Interviewer: What is the target?

Designer: A DUF2624 domain-containing protein from Cerasibacillus, possibly just one domain of it.

Interviewer: And the site?

Designer: A mostly helical surface, rich in hydrophobic residues and tyrosines, that draws on both ends of the chain. Nothing here is measured: the structures and all changes in binding come from computation.

Interviewer: The target sequence is: MSEFLMELIKRRIKLITTEEILSYSKQYGFSISRPEAVAIMNYLKTTPIEALQSKKSLISNLEKLTTVATAKKAEKLLNQLIKTYGLDYLFKD

The starting design, a 90-residue minibinder, is: MEDEKRKERELLLIRAFLRVMKKLFGDEYDRIKKEFEEKKRNGEISSDDEEEESFGRYLIEELEKKNPEKFKKNSFLILFILFILFLFYN

What happens with F80L+F86L, in the binder's helix 4?

Designer: The predicted effect is positive, making this variant the current lead. Position 80 keeps target L81 and trades target L77 for Y28. Position 86 still meets target M1, M6, I9, I49, L52 and Q53. Leucine may fit these surfaces more easily than a rigid ring, though neither swap is tested alone.

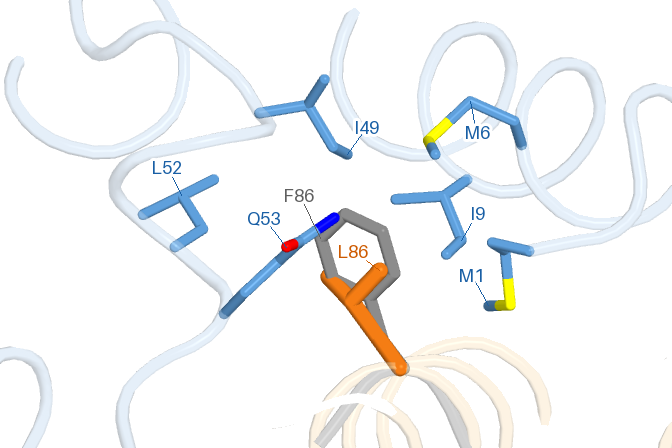
F86L beside target M1, I9, I49 and L52, with the old side chain gray, the new one orange and the target blue. The close-ups each come from a single predicted structure, whose polar contacts are dashed; the text goes by what most predictions agree on, which may be fewer bonds.

Interviewer: How about G56D+E64D in helix 3, plus L80F?

Designer: Negative in the prediction, so the lead stands. D56 presses a charge against target F4, the shorter D64 loses a faint touch on target R11 and R12, and F80 gives up target Y28. Binder F17 also leaves target F4 and L8, suggesting a disturbed hydrophobic patch.

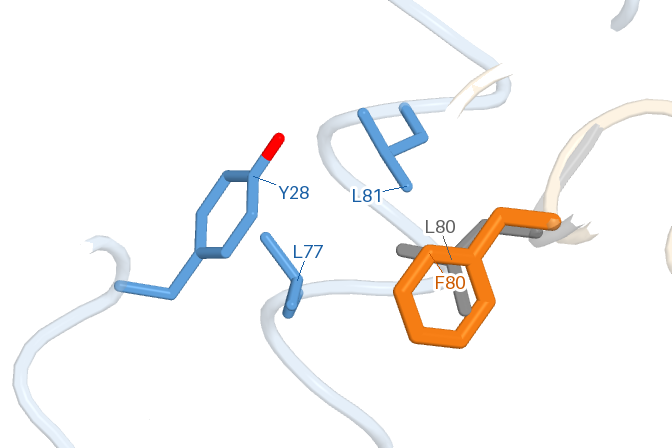
L80F with target Y28, L77 and L81.

Interviewer: And E10S in helix 1, with L80A+L87Y?

Designer: The predicted effect is negative. S10 hydrogen-bonds to the backbone of target S2, but A80 loses target Y28 and hardly reaches L81. Y87 keeps target K55 while exchanging Q53 and S54 for F91. Alanine may simply be too small at 80.

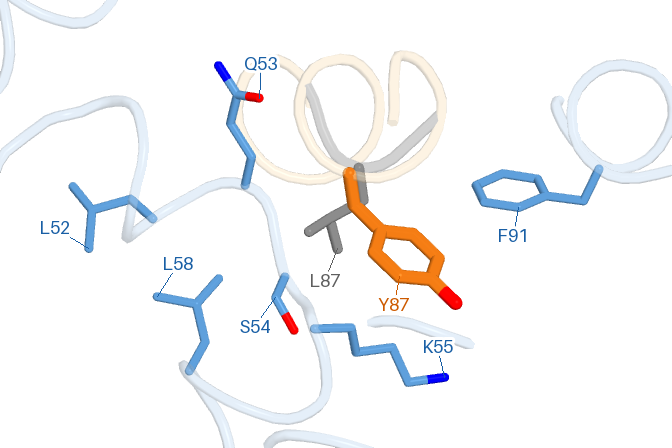
L87Y with target Q53, S54, K55 and F91.

Interviewer: What does E10V+S75P do?

Designer: It has a strongly negative predicted effect. V10 retains target M1 and S2, while P75 loses a hydrogen bond to target R12 and lies against E20 instead. Binder L12 and L13 both leave target L90. Proline might distort the early part of helix 4.

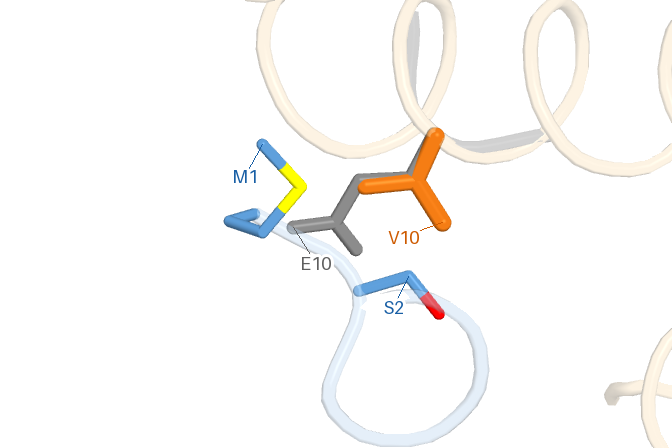
E10V with target M1 and S2.

Interviewer: Take F83D in helix 4, with F88Y+N90L in the tail.

Designer: Again the prediction is strongly negative. Binder F83 rests on target L44 and L52, whereas aspartate scarcely makes contact, and a charge among leucines is probably costly. Y88 also loses target L90, and the new binder leucine drops a hydrogen bond to the backbone of target Q53.

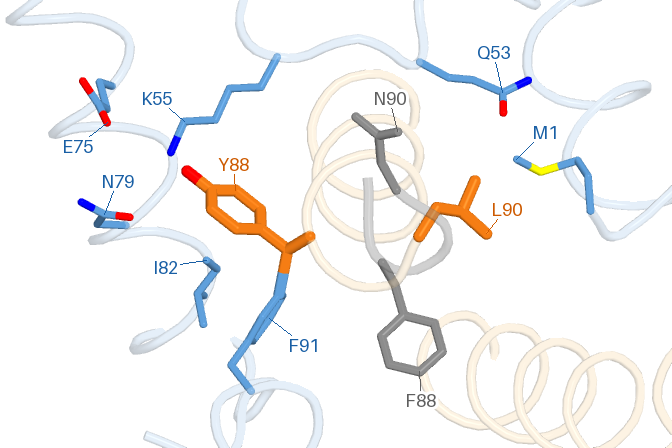
F88Y+N90L with target M1, Q53 and F91.

Interviewer: What about L13Q+K72E, in helices 1 and 4?

Designer: The predicted effect is neutral, and the lead stays. Q13 moves from target L90 to M1. E72 loses a backbone hydrogen bond to target Y24 and sits near the like-charged target E20. Those changes look unfavorable, so the contacts don't explain the tie.

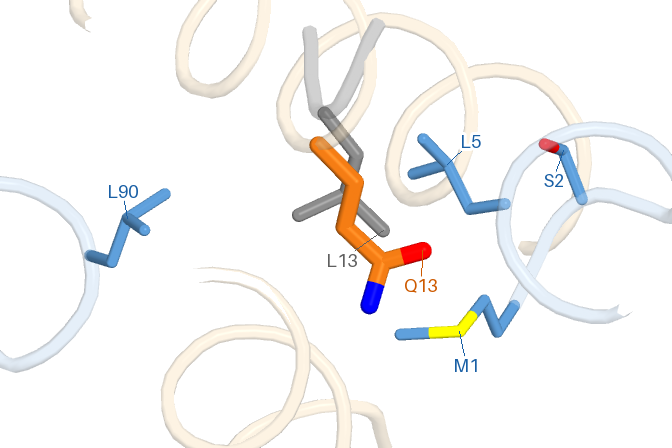
L13Q with target M1 and L90.

Interviewer: And R19G+R57A, in helices 1 and 3?

Designer: That pair has a negative predicted effect. Binder R19 packs against and hydrogen-bonds to target Y89, while binder R57 covers target F4 and forms a salt bridge with E7. Arginine offers both a long nonpolar stem and a charged tip, and the small replacements lose nearly all of this.

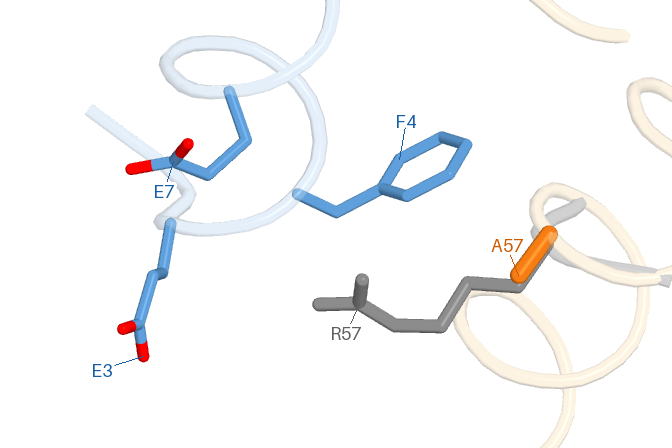
R57A with target E3, F4 and E7.

Interviewer: How does L77M+L82V fare, in helix 4?

Designer: The modelled effect is negative, despite added contacts. M77 picks up target Y28, and V82 adds target L5 to L8 and I9. However, binder L80 loses target Y28, and binder L86 loses target I49 and L52. The local gains may come at the neighbors' expense.

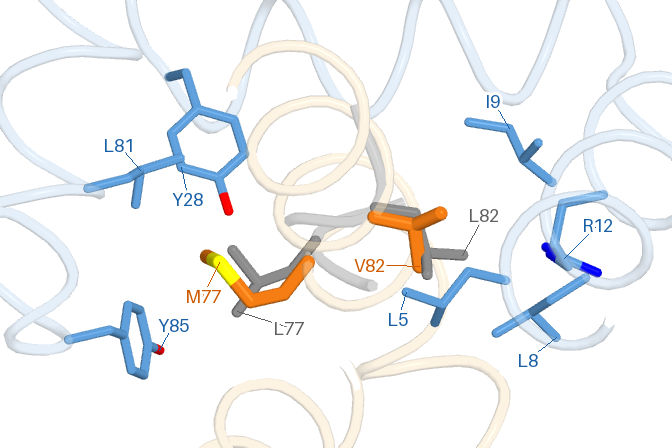
L82V+L77M with target L5, L8, I9, Y28 and Y85.

Interviewer: What of F17V+G56A?

Designer: The prediction comes out negative. From helix 1, binder F17 spans target F4, L5 and L8, whereas valine only grazes L5. A56 gains contact with target F4, but a methyl group probably cannot make up for the missing ring.

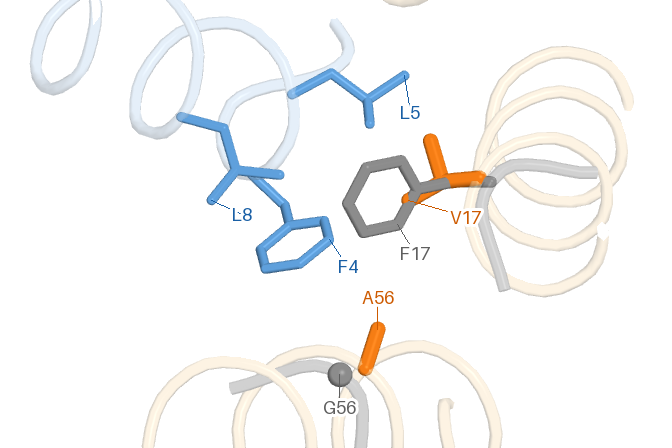
F17V+G56A with target F4, L5 and L8.

Interviewer: Consider L13Q+E53D+L87M, in helices 1, 3 and 4.

Designer: The predicted effect is positive, and all three enter the current lead. Q13 again shifts to target M1, and D53 stays against target F4. Flexible M87 trades target S54 for hydrophobic L58, while binder F83 gains target I9 and I13. L13Q appeared in a neutral variant, so the other swaps may matter more, but that is unproven.

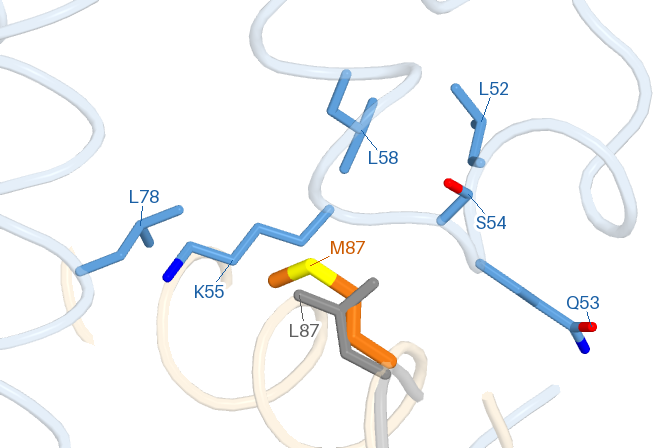
L87M with target Q53, S54, K55 and L58.

Interviewer: And S46P in a loop, with F76G+L77E in helix 4?

Designer: Positive in the prediction, so this becomes the current lead. Position 46 has no lasting target contact either way, and G76 largely lets go of target Y24 and Y28. E77 retains packing on target L81 and Y85 and adds hydrogen bonds to Y28 and Y85. A carboxylate suits tyrosine hydroxyls, and removing the neighboring ring may give it room.

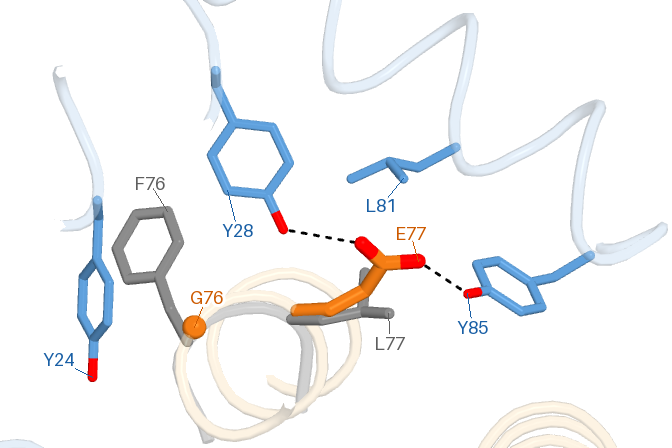
L77E+F76G with target Y24, Y28, L81 and Y85.

Interviewer: What happens with F17L+R57M?

Designer: A large negative effect is predicted. L17 still touches target F4, L5 and L8, and M57 lies against target F4 and E7 without a charge to offer. Elsewhere, binder I14 loses target L5, and binder D53 loses a hydrogen bond to target S2. The contacts only partly explain so large a drop.

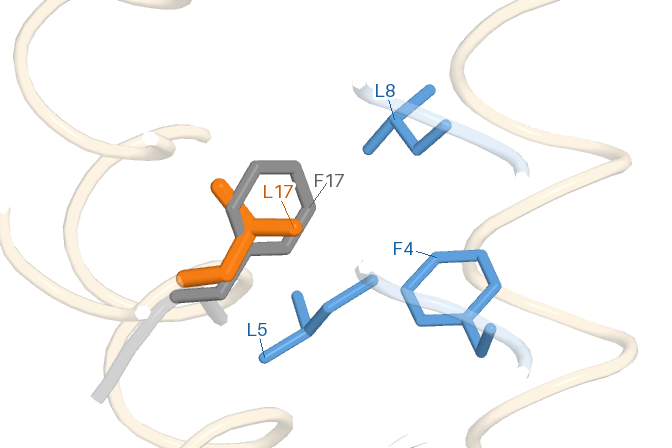
F17L with target F4, L5 and L8.

Interviewer: How about L80I+L82H?

Designer: Its predicted effect is negative. I80 keeps target Y28 and L81. H82 adds target M1 and L5, including a hydrogen bond to the L5 backbone, but binder I84 loses target L81 and binder L86 loses target I9. A polar ring may fit poorly in this greasy patch.

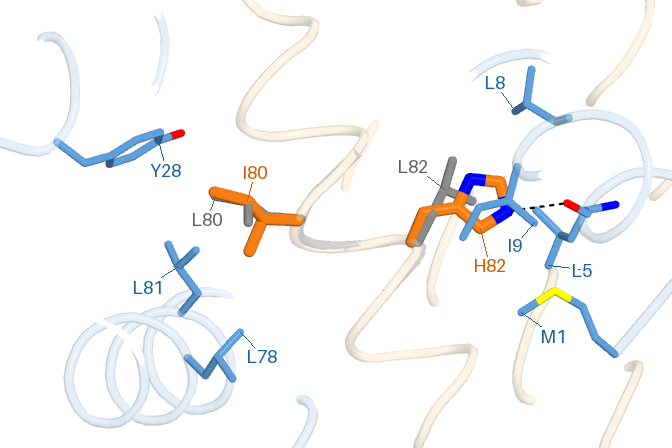
L82H+L80I with target L5, L8, I9, Y28 and L81.

Interviewer: And E10Y+D53E+L82V?

Designer: Strongly negative, by prediction. Y10 keeps target M1 and S2. The longer E53 still hydrogen-bonds to target S2 but misses the backbone of F4, and V82 trades target L8 for L5. Binder I60 loses target L8 too. Aspartate's shorter reach may suit the start of the target's first helix.

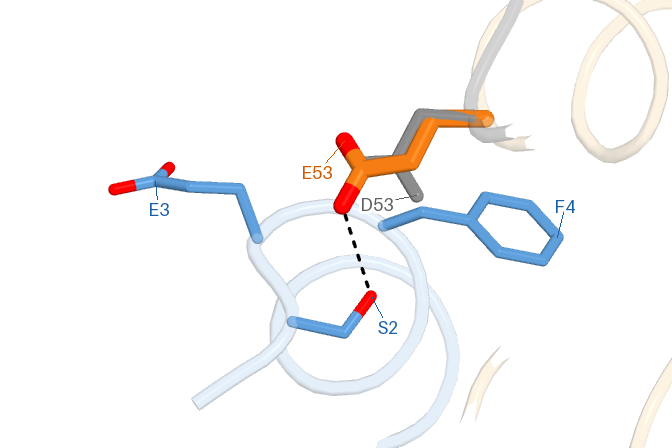
D53E with target S2, E3 and F4.

Interviewer: What does E10N+S75F+F88V bring?

Designer: A neutral predicted effect, leaving the lead unchanged. N10 gains hydrogen bonds to the backbone of target M1 and S2. F75 loses those to target R12 and Y24, packing on R12 instead, and V88 exchanges target I82 for L90. Gains and losses may cancel.

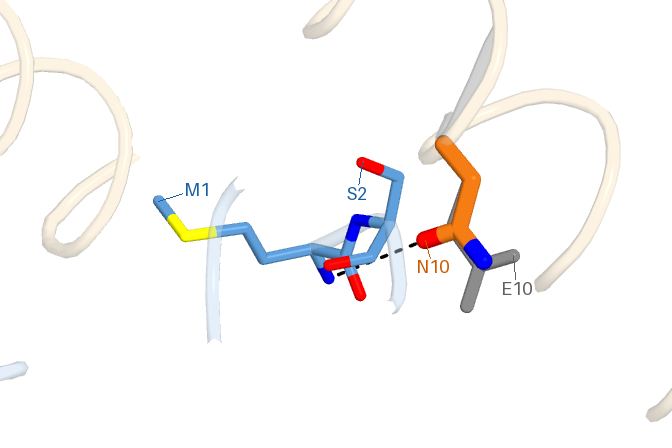
E10N with target M1 and S2.

Interviewer: What about L12V in helix 1, with S75A+L85M?

Designer: The prediction is essentially unchanged, so these aren't kept. V12 settles against target Y89, and M85 reaches target L87 and L90 from helix 4. A75 gives up serine's hydrogen bonds, which suggests they are replaceable.

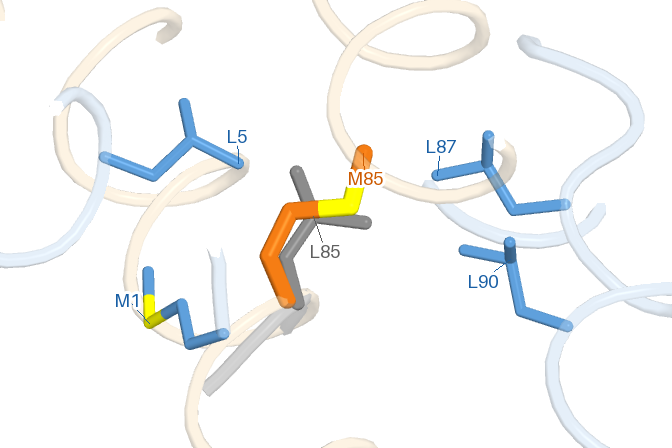
L85M with target L87 and L90.

Interviewer: And G76L+L85F?

Designer: Here the predicted effect is negative. L76 gains target Y24, and F85 gains target L87 and L90. Yet binder D53 loses its hydrogen bonds to target S2 and F4, and binder S75 its bond to target R12. Extra bulk may nudge the binder out of position.

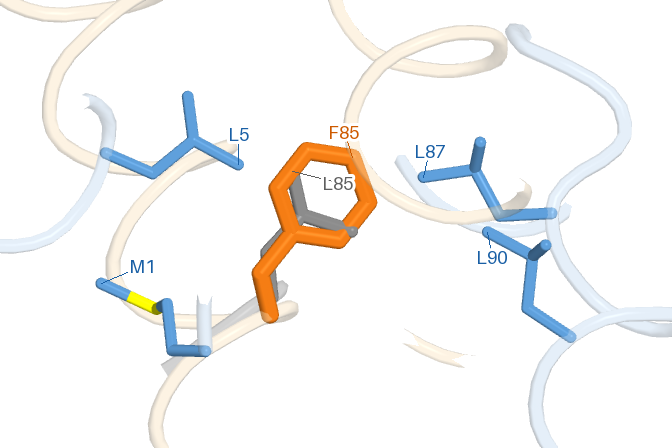
L85F with target L87 and L90.

Interviewer: How does F88M+Y89P fare, in the tail?

Designer: The predicted effect is positive, and this becomes the current lead. M88 moves from target I82 and F91 to L90. Binder Y89 only brushes target Q53, whereas P89 rests on target F91, which binder I84 also regains. Proline may steady the tail against that ring, though the pair shares the credit.

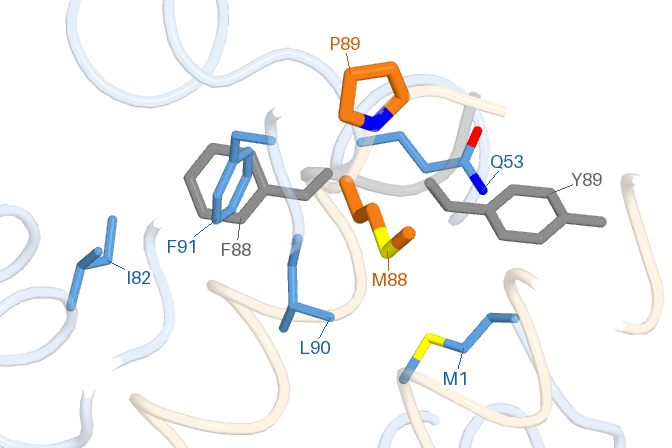
F88M+Y89P with target I82, L90 and F91.

Interviewer: And G76A+L79A+L82Y, all in helix 4?

Designer: They have a negative predicted effect. A76 gains target Y24, A79 nearly loses target R12, and Y82 reaches R12 while keeping L8 and I9. Binder D53 loses its bond to the backbone of target F4, and binder I60 leaves that residue, perhaps because the larger ring shifts the interface.

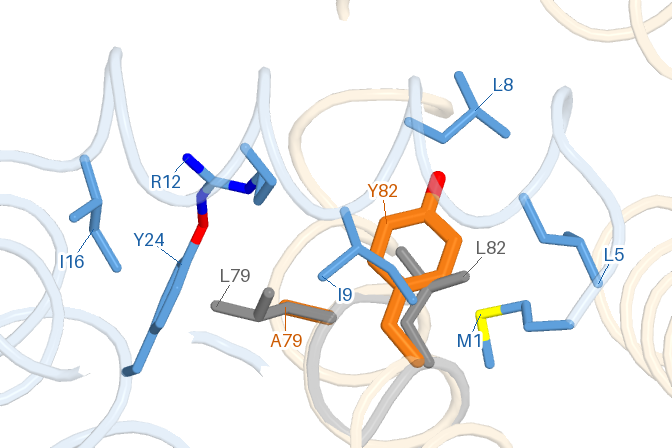
L82Y+L79A with target L8, I9 and R12.

Interviewer: Which design is best overall?

Designer: The lead carrying L13Q+S46P+E53D+F76G+L77E+F80L+F86L+L87M+F88M+Y89P. It is predicted to do far better than the start, with a confidently modelled interface.

Its sequence is: MEDEKRKERELLQIRAFLRVMKKLFGDEYDRIKKEFEEKKRNGEIPSDDEEEDSFGRYLIEELEKKNPEKFKKNSGEILLILFILLMMPN

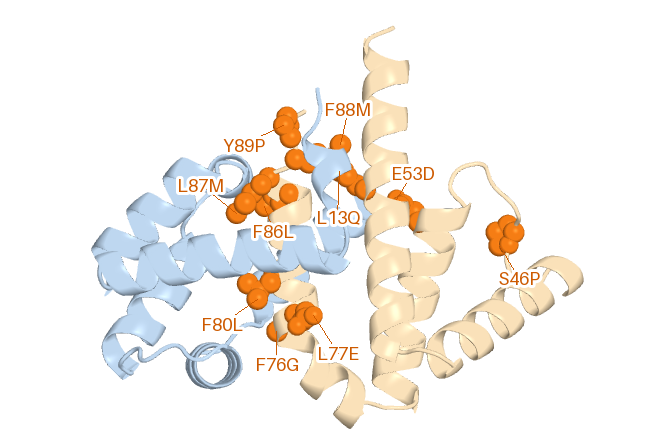
The final complex, with the target pale blue, the binder pale orange and side chains that differ from the start as orange spheres.

Interviewer: So what does this target want from a binder?

Designer: The predictions favor well-fitted hydrophobic side chains, bordered by polar partners. Binder F17 and L82 cover the target's first helix around L8. Binder L80 meets target Y28 and L81, while binder F83, I84, L86 and M87 fill the neighboring nonpolar surfaces. In the tail, M88 and P89 suit target L90 and F91.

At the edges, they favor a short acid at binder 53 for target S2 and the F4 backbone, and glutamate at 77 for target Y28 and Y85, with glycine beside it at 76. Binder R19 and R57 supply partners for target Y89 and E7.

They argue against shrinking 17, replacing leucine at 80 or 82, charge at 83, proline at 75 and stripping those arginines. Since the swaps come in groups, each preference is an inference. Added contacts alone are a poor guide, as they often come with losses elsewhere.